The target was the ribosomal processing cysteine protease Prp from Clostridium.

Target sequence: MIEAVFNKKSDNLVSVIIKGHAESVEQGYDMVCSAVSAISQSILIGITEVLKLNIKYSLEDGFLSFSLDGIDENDILKCQVLMKTMLLGLKSIEISFSEYIVVKEVEEV

Starting nanobody, numbered sequentially along the chain: QLQLVESGGGLVQAGGSMRLSCAASRNIFTTYMGWHRQAPGKQRELVAKILLRQPDYADSVKGRFTISRDNTKNTVYLQMNSLKVEDTAVYYCAARPLVSGPAYWGQGTQVTVSS

Predicted starting complex, target first:
Amino acid sequence: MIEAVFNKKSDNLVSVIIKGHAESVEQGYDMVCSAVSAISQSILIGITEVLKLNIKYSLEDGFLSFSLDGIDENDILKCQVLMKTMLLGLKSIEISFSEYIVVKEVEEV
Amino acid sequence: QLQLVESGGGLVQAGGSMRLSCAASRNIFTTYMGWHRQAPGKQRELVAKILLRQPDYADSVKGRFTISRDNTKNTVYLQMNSLKVEDTAVYYCAARPLVSGPAYWGQGTQVTVSS
């Protein structure tokens, strides 16, 4: 099962951790994992290469994380279209593949 | 569909430098790229990787090797400095357009470090 956890601060999404494997197929390339990777990698590209923001991220098989920690509030606001798009896209996958992915939102103070 | 061709290998004395190149048949700017090596009788090991702007290295090569890319040439480089005999291996370029998807491999280039 994939677990995707978004952290919120006020009304802003400020970080995401995605971990695990869907295991929706016994062999070959998992369709759920591929969909999650495509969405999450595209959003990371949007932040780093389109918005030109220097954020901390890690990407390995079965693990993706990135954080807007260390950039100012104006730049965090610029990321919100991308972050919310990622959240809603993963929730759409969760609806169709609820046995293989769960999407959570966690509030911070 | 993605083809990778390594070049730049050869014989070098210990303490020397060498630069490997990996020419890709397609744009690799947003692709997870890596260099691996395989010494005789050993398993293939990751040496260096780069995703977008963030490189990462195996502990055995930190401070000596540098991975970089030139997006105008669709080429990834491995600059190898302060070479040691234990760096002797076949070096392979790898690409992962999606981290959960298939890897694409070059055919490799031999690096031999003599004492």
């Amino acid at each position: 099962m994939i677990e995707a956890v978004f952290n919120k601060k006020s009304d802003n999404l400020v970080s995401v951790i995605i971990k695990g494997h869907a295991e929706s197929v016994e062999q070959g390339y998992d369709m759920v994992c591929s969909a999650v990777s495509a969405i999450s990698q595209s959003i990371l590209i949007g932040i780093t290469e389109v918005l030109k923001l220097n954020i901390k991220y890690s990407l390995e098989d079965g693990f993706l994380s990135f954080s807007l920690d260390g950039i100012d509030e104006n730049d965090i606001l610029k990321c919100q279209v991308l972050m919310k798009t990622m959240l809603l896209g993963l929730k759409s996958i969760e609806i169709s593949f609820s046995e293989y992915i769960v999407v959570k939102e966690v509030e911070e103070v | 569909q993605l083809q990778l061709v390594e070049s730049g290998g050869g014989l070098v004395q210990a303490g020397g430098s060498m630069r490997l190149s990996c020419a890709a048949s397609r744009n690799i700017f947003t692709t997870y790229m890596g260099w691996h090596r395989q010494a005789p009788g050993k398993q293939r090991e990751l040496v260096a990787k780069i995703l977008l702007r963030q490189p990462d290295y195996a502990d055995s090569v930190k401070g000596r090797f540098t991975i970089s890319r030139d997006n105008t040439k669709n080429t990834v480089y491995l600059q190898m400095n302060s070479l040691k005999v234990e760096d002797t291996a076949v070096y392979y370029c790898a690409a992962r357009p999606l981290v959960s998807g298939p890897a694409y491999w070059g055919q490799g280039t031999q690096v031999t470090v003599s004492s």

All structures and binding outcomes here were computed, and none was checked by experiment.

## Variant 1: F29K

The sequence containing F29K was predicted to bind about as tightly as the starting design, and the mutation was not kept. In CDR1, Phe29 had packed against the target's Glu49. Lysine formed a salt bridge with that glutamate, and binder Leu52 gained contact with target Thr48. However, the new charge also lay near the target's Lys52, and repulsion may have offset the attraction.

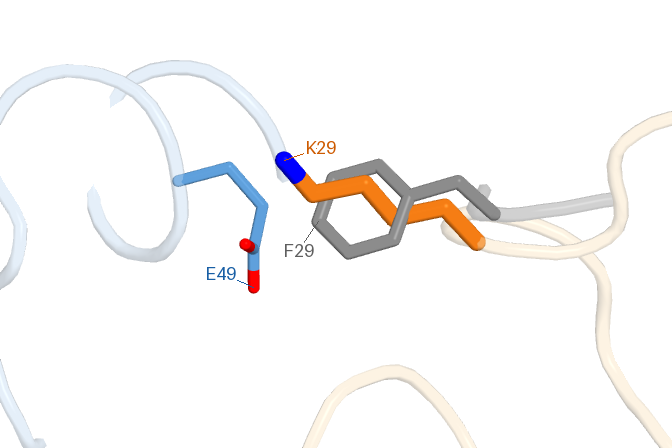
F29K beside target Glu49, with the old side chain in gray, the new one in orange and the target in blue. Each close-up shows one of several predicted models, with close polar atoms joined by dashes; the discussion ignores those that don't recur across predictions.

## Variant 2: L52F

L52F, when placed in the starting design, shifted predicted binding unfavorably. Leu52 in CDR2 had rested against the target's Leu44 and Glu49, whereas phenylalanine could not be placed reliably. The rigid ring may have been too bulky for this helical surface, and leucine stayed.

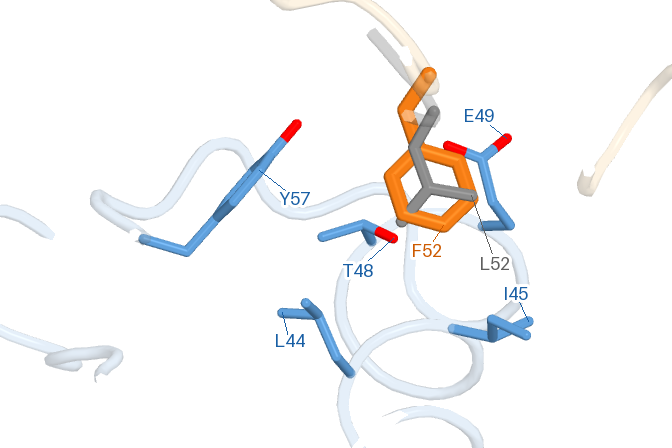
L52F with target Leu44, Ile45, Thr48, Glu49 and Tyr57.

## Variant 3: L98E

Grafting L98E onto the starting design loosened its modelled grip on the target. Leu98 in CDR3 had packed against target Ala38, but the model gave no dependable position for glutamate. One possible cost was bringing a strongly hydrated carboxylate into a site that had held a nonpolar group. The mutation was dropped.

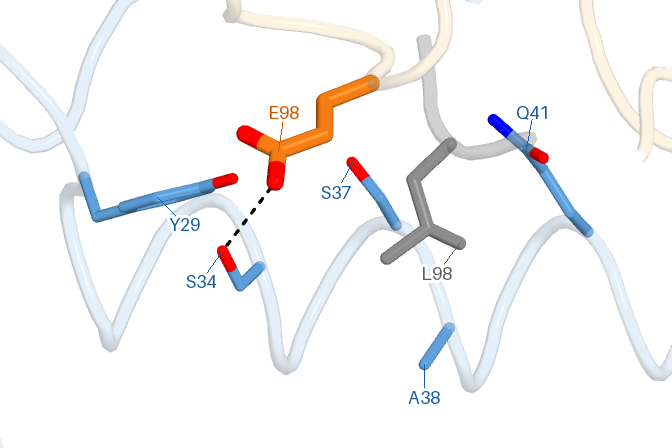
L98E with target Tyr29, Ser34, Ser37, Ala38 and Gln41.

## Variant 4: S100Y

Introduced into the starting binder, S100Y lowered the predicted affinity and was set aside. Ser100 in CDR3 had packed against target Cys33 and formed hydrogen bonds to its backbone and to target Ser37. Tyrosine removed the small side chain behind those contacts, and its own placement was too uncertain to show what, if anything, replaced them.

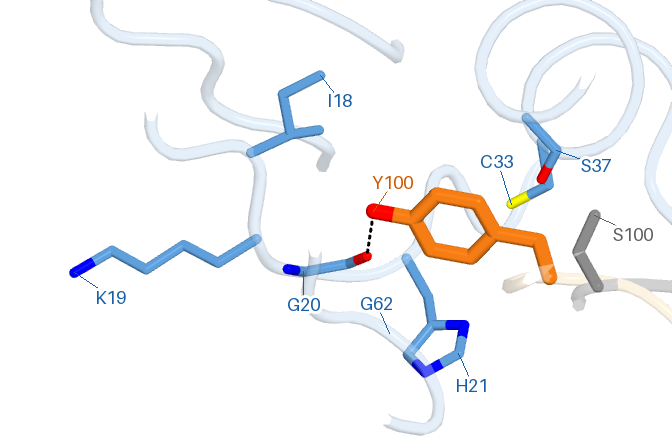
S100Y with target residues including Ile18, Cys33, Ser37 and Gly62.

## Variant 5: Y32R

When Y32R was introduced into the starting design, computed binding held roughly steady. Tyr32 in CDR1 had only grazed the target's Leu59, and arginine took up no well-defined position. Probably neither side chain contributed much here, and the starting design remained the best so far.

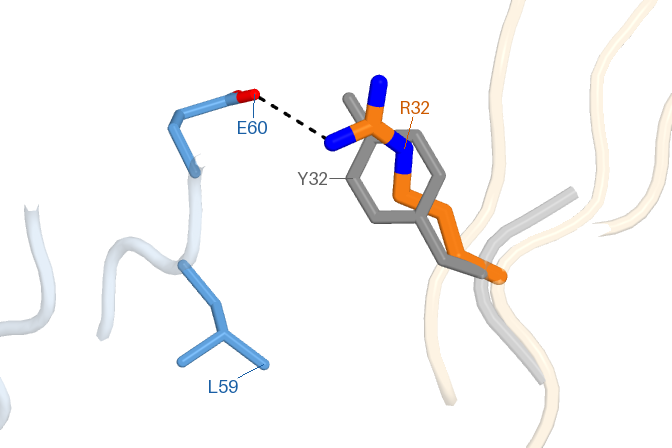
Y32R with target Leu59 and Glu60.

## Variant 6: S100F

In terms of predicted binding, S100F was an improvement over the starting design and was carried forward. Serine's side-chain hydrogen bonds gave way to packing against the target's Ile18, Lys19, Cys33, Val36, Ser37 and Gly62, along with a backbone hydrogen bond to Ser37. The ring appeared to fill a pocket between helix and strand, one that may have had no room or partner for tyrosine's extra hydroxyl.

Elsewhere, binder Arg96 gained packing and a salt bridge with target Asp61. Binder Leu98 moved from target Ala38 to Ser34, and binder Leu52 lost contact with target Glu49.

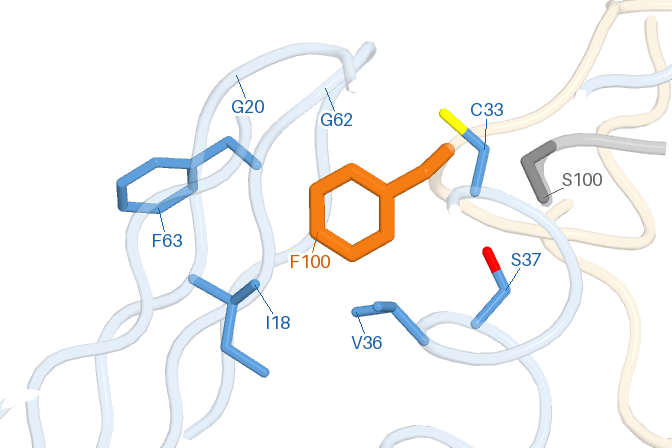
S100F with target residues including Ile18, Cys33, Val36, Ser37 and Gly62.

## Variant 7: Y32L

The sequence containing Y32L was predicted to bind more tightly than the best design so far, and Leu32 was kept alongside Phe100. With Phe100 present, Tyr32 had already packed against target Leu59, and leucine did the same. The binder's Pro102 and Tyr104 meanwhile lost their contacts with target Tyr29. These changes did not explain the gain, although a smaller aliphatic side chain may have fitted Leu59 more comfortably.

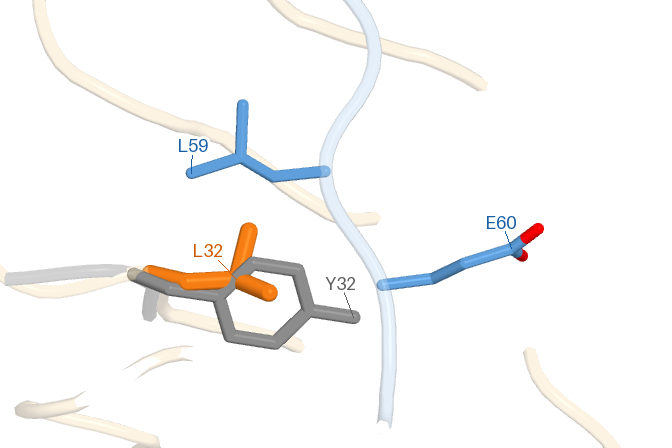
Y32L with target Leu59 and Glu60.

## Variant 8: F100H

Placed in the best design so far, F100H shifted computed binding for the worse and was not retained. Histidine formed hydrogen bonds to the target's Gly20 backbone and Ser37, and packed against His21, Cys33 and Gly62. It lacked phenylalanine's contacts with target Ile18, Lys19 and Val36, among others.

Binder Val99 gained packing against target Gly62 and Phe63, as did binder Pro102 against target Tyr29. The decline despite these additions suggested that nonpolar burial in the pocket was worth more than new hydrogen bonds.

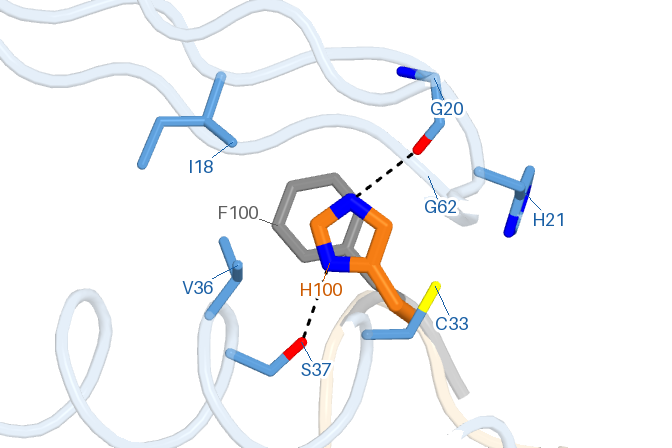
F100H with target residues including Ile18, Gly20, His21, Val36 and Ser37.

## Variant 9: F100N

Grafting F100N onto the best design so far weakened its predicted hold on the target. Phe100 had reached from the target's Ile18 to the helix bearing Cys33 and Val36, while asparagine could not be located with confidence. A short, polar amide was presumably a poor filler for that space, and phenylalanine stayed.

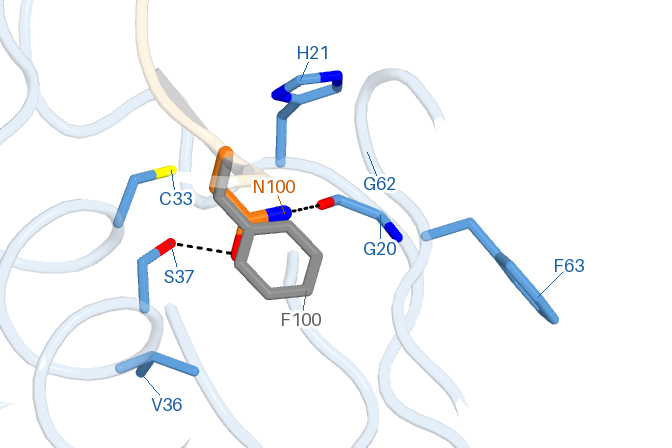
F100N with target residues including Gly20, Cys33, Val36 and Ser37.

## Variant 10: R53I

Introduced into the best design so far, R53I compromised the predicted affinity. Arg53 in CDR2 had formed a salt bridge with target Glu49, whereas isoleucine merely brushed target Tyr57. Binder Val99 also traded contact with target Ser37 for Glu60. The salt bridge seemed to outweigh any repulsion from the target's nearby Lys52, and arginine was retained.

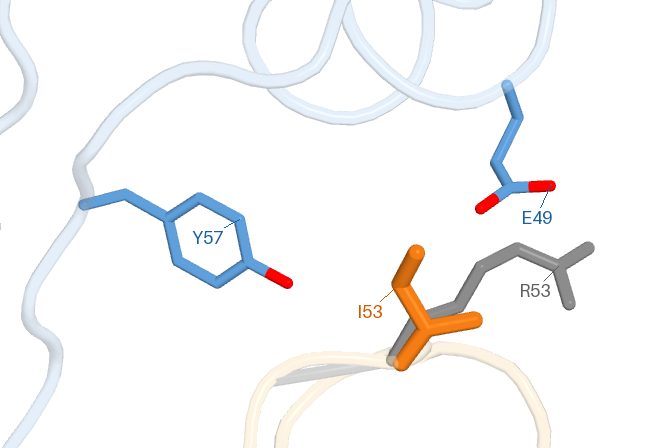
R53I with target Glu49 and Tyr57.

## Variant 11: L98P

When L98P was introduced into the best design so far, modelled binding declined sharply, and the mutation was discarded. Leu98 had lain against the target's Ser34 and Ser37, but no trustworthy arrangement emerged for proline. Because proline restricts the backbone, a second one directly after binder Pro97 may have distorted the loop that presented Val99 and Phe100.

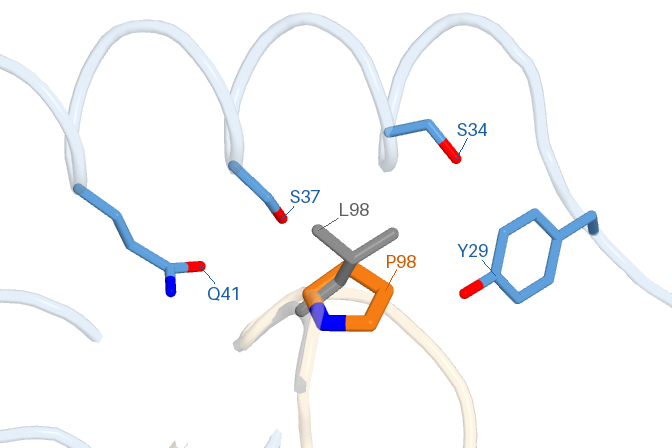
L98P with target Tyr29, Ser34, Ser37 and Gln41.

## Variant 12: T30I

For predicted binding, T30I was neither a clear gain nor a clear loss relative to the best design so far. Threonine and isoleucine at this CDR1 position both packed against target Ile45. Both are branched at the beta carbon, and their similar shape may have mattered more than their polarity. Threonine was left in place.

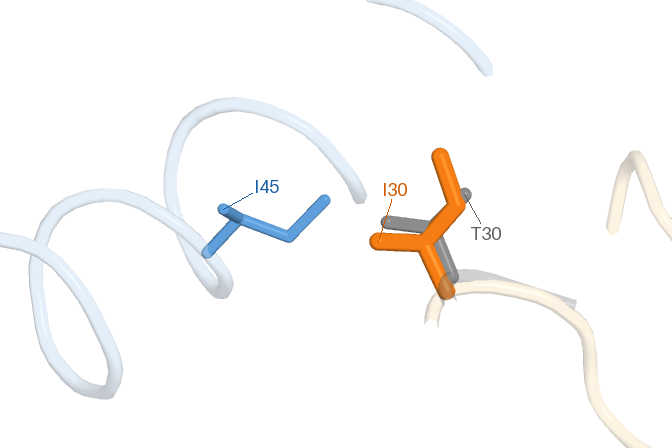
T30I with target Ile45.

## Variant 13: L32H

The sequence containing L32H was predicted to bind more loosely than the best design so far, so leucine stayed. Histidine still packed against target Leu59, and binder Leu98 gained contact with target Tyr29, so the contacts offered no clear cause. A polar ring may have been a poorer partner for Leu59 than an aliphatic chain.

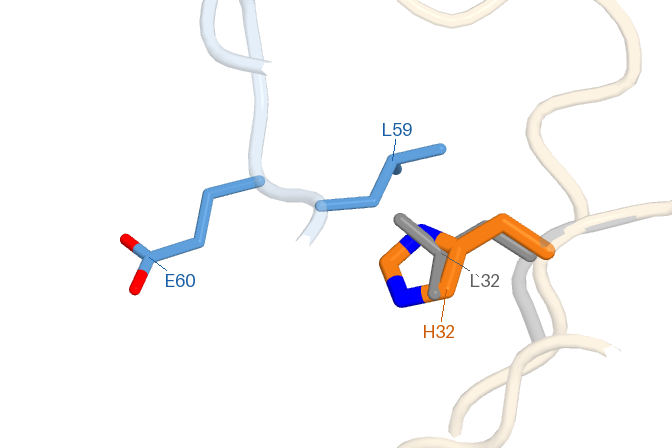
L32H with target Leu59 and Glu60.

## Variant 14: L98R

L98R, when placed in the best design so far, shifted predicted binding favorably and joined Leu32 and Phe100. Arginine kept leucine's packing against target Ser37 but not Ser34. In CDR2, Leu52 gained contact with target Leu44 and Tyr57, and Arg53 gained a backbone hydrogen bond to Tyr57. Binder Val99 and Phe100 lost packing against target Gln41 and Ser37, respectively.

These scattered changes gave no single explanation. Taken with the earlier decline for glutamate, the result suggested that a positive charge suited this site.

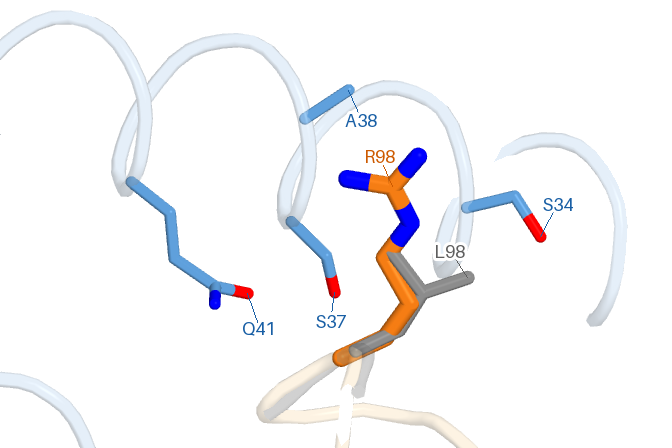
L98R with target Ser34, Ser37, Ala38 and Gln41.

## Variant 15: L51F

Grafting L51F onto the best design so far improved its modelled grip, and the mutation was kept. Phenylalanine at this CDR2 position preserved leucine's packing against target Tyr57 and Leu59 and the backbone hydrogen bond to Tyr57. It also reached target Leu44, so the larger side chain plausibly helped by bridging nonpolar groups on strand and helix.

The binder's Leu32 gained contact with target Glu60, and its Arg98 with target Ser34. Binder Leu52 exchanged target Leu44 and Tyr57 for Glu49, while binder Arg53 lost its backbone hydrogen bond to Tyr57.

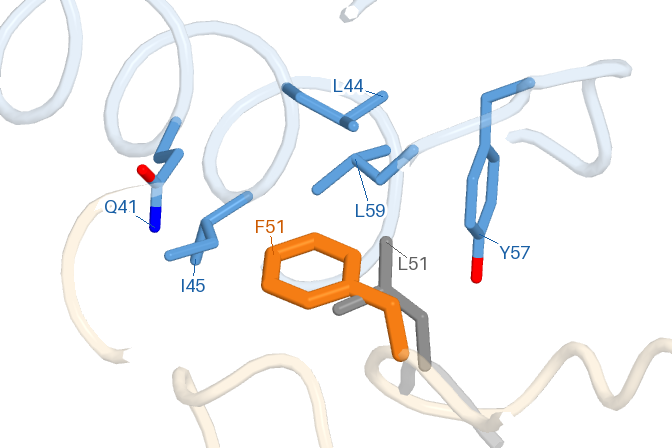
L51F with target Gln41, Leu44, Ile45, Tyr57 and Leu59.

## Variant 16: L32I

Introduced into the best design so far, L32I reduced the expected affinity and was not adopted. Leucine had touched both Leu59 and Glu60 of the target, whereas isoleucine reached only Leu59. Binder Val99 also lost contact with target Leu59 and gained it with Ser37. Since the two side chains are isomers, the difference probably lay in shape, with isoleucine branching closer to the backbone.

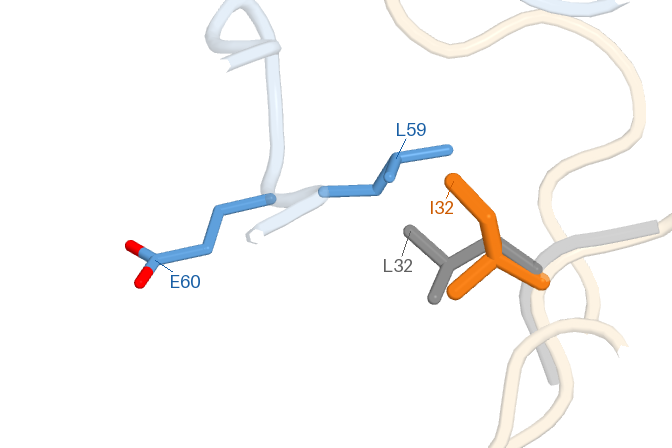
L32I with target Leu59 and Glu60.

## The resulting design

The best design overall was variant 15, carrying Y32L+L51F+L98R+S100F, and its predicted binding was far better than that of the starting nanobody.

Final sequence: QLQLVESGGGLVQAGGSMRLSCAASRNIFTTLMGWHRQAPGKQRELVAKIFLRQPDYADSVKGRFTISRDNTKNTVYLQMNSLKVEDTAVYYCAARPRVFGPAYWGQGTQVTVSS

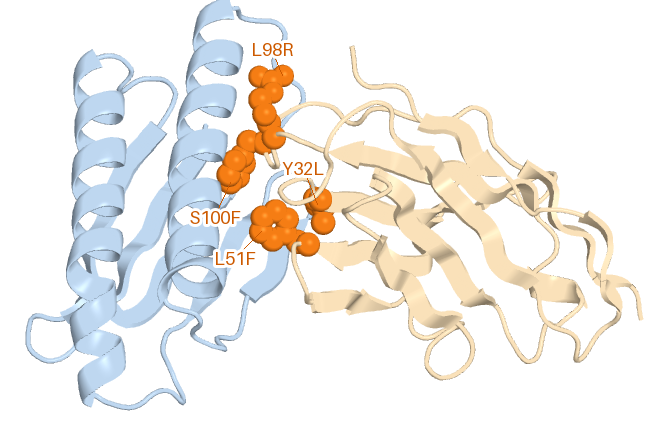
The whole final complex, with the target in pale blue, the binder in pale orange and the side chains of Y32L+L51F+L98R+S100F as orange spheres.

## What the predictions favored

In CDR3, the predictions favored a nonpolar aromatic ring at position 100, which in the final model lay among target residues including Ile2, Ile18, Val36, Phe63 and Leu64. Arginine was preferred at 98, where that model showed a salt bridge to target Asp30 and a hydrogen bond to Ser34. Binder Arg96 paired with target Asp61, while binder Pro97 and Val99 made backbone hydrogen bonds to target Gln41.

In the other loops, the predictions favored phenylalanine at 51 and leucine at 32, both against target Leu59, with leucine at 52 and arginine at 53 facing target Glu49. Binder Lys49 and Gln54, never varied, added polar contacts along the target strand from Tyr57 to Glu60. Binder positions 29 and 30 each tolerated the one mutation tried, without benefit.

The choices to avoid, by these predictions, were tyrosine, histidine or asparagine at 100, glutamate and especially proline at 98, histidine or isoleucine at 32, phenylalanine at 52, and loss of the salt bridge at 53. Overall, the models favored closely fitted nonpolar side chains at the core of the interface, bordered by positive charges that could reach the target's carboxylates.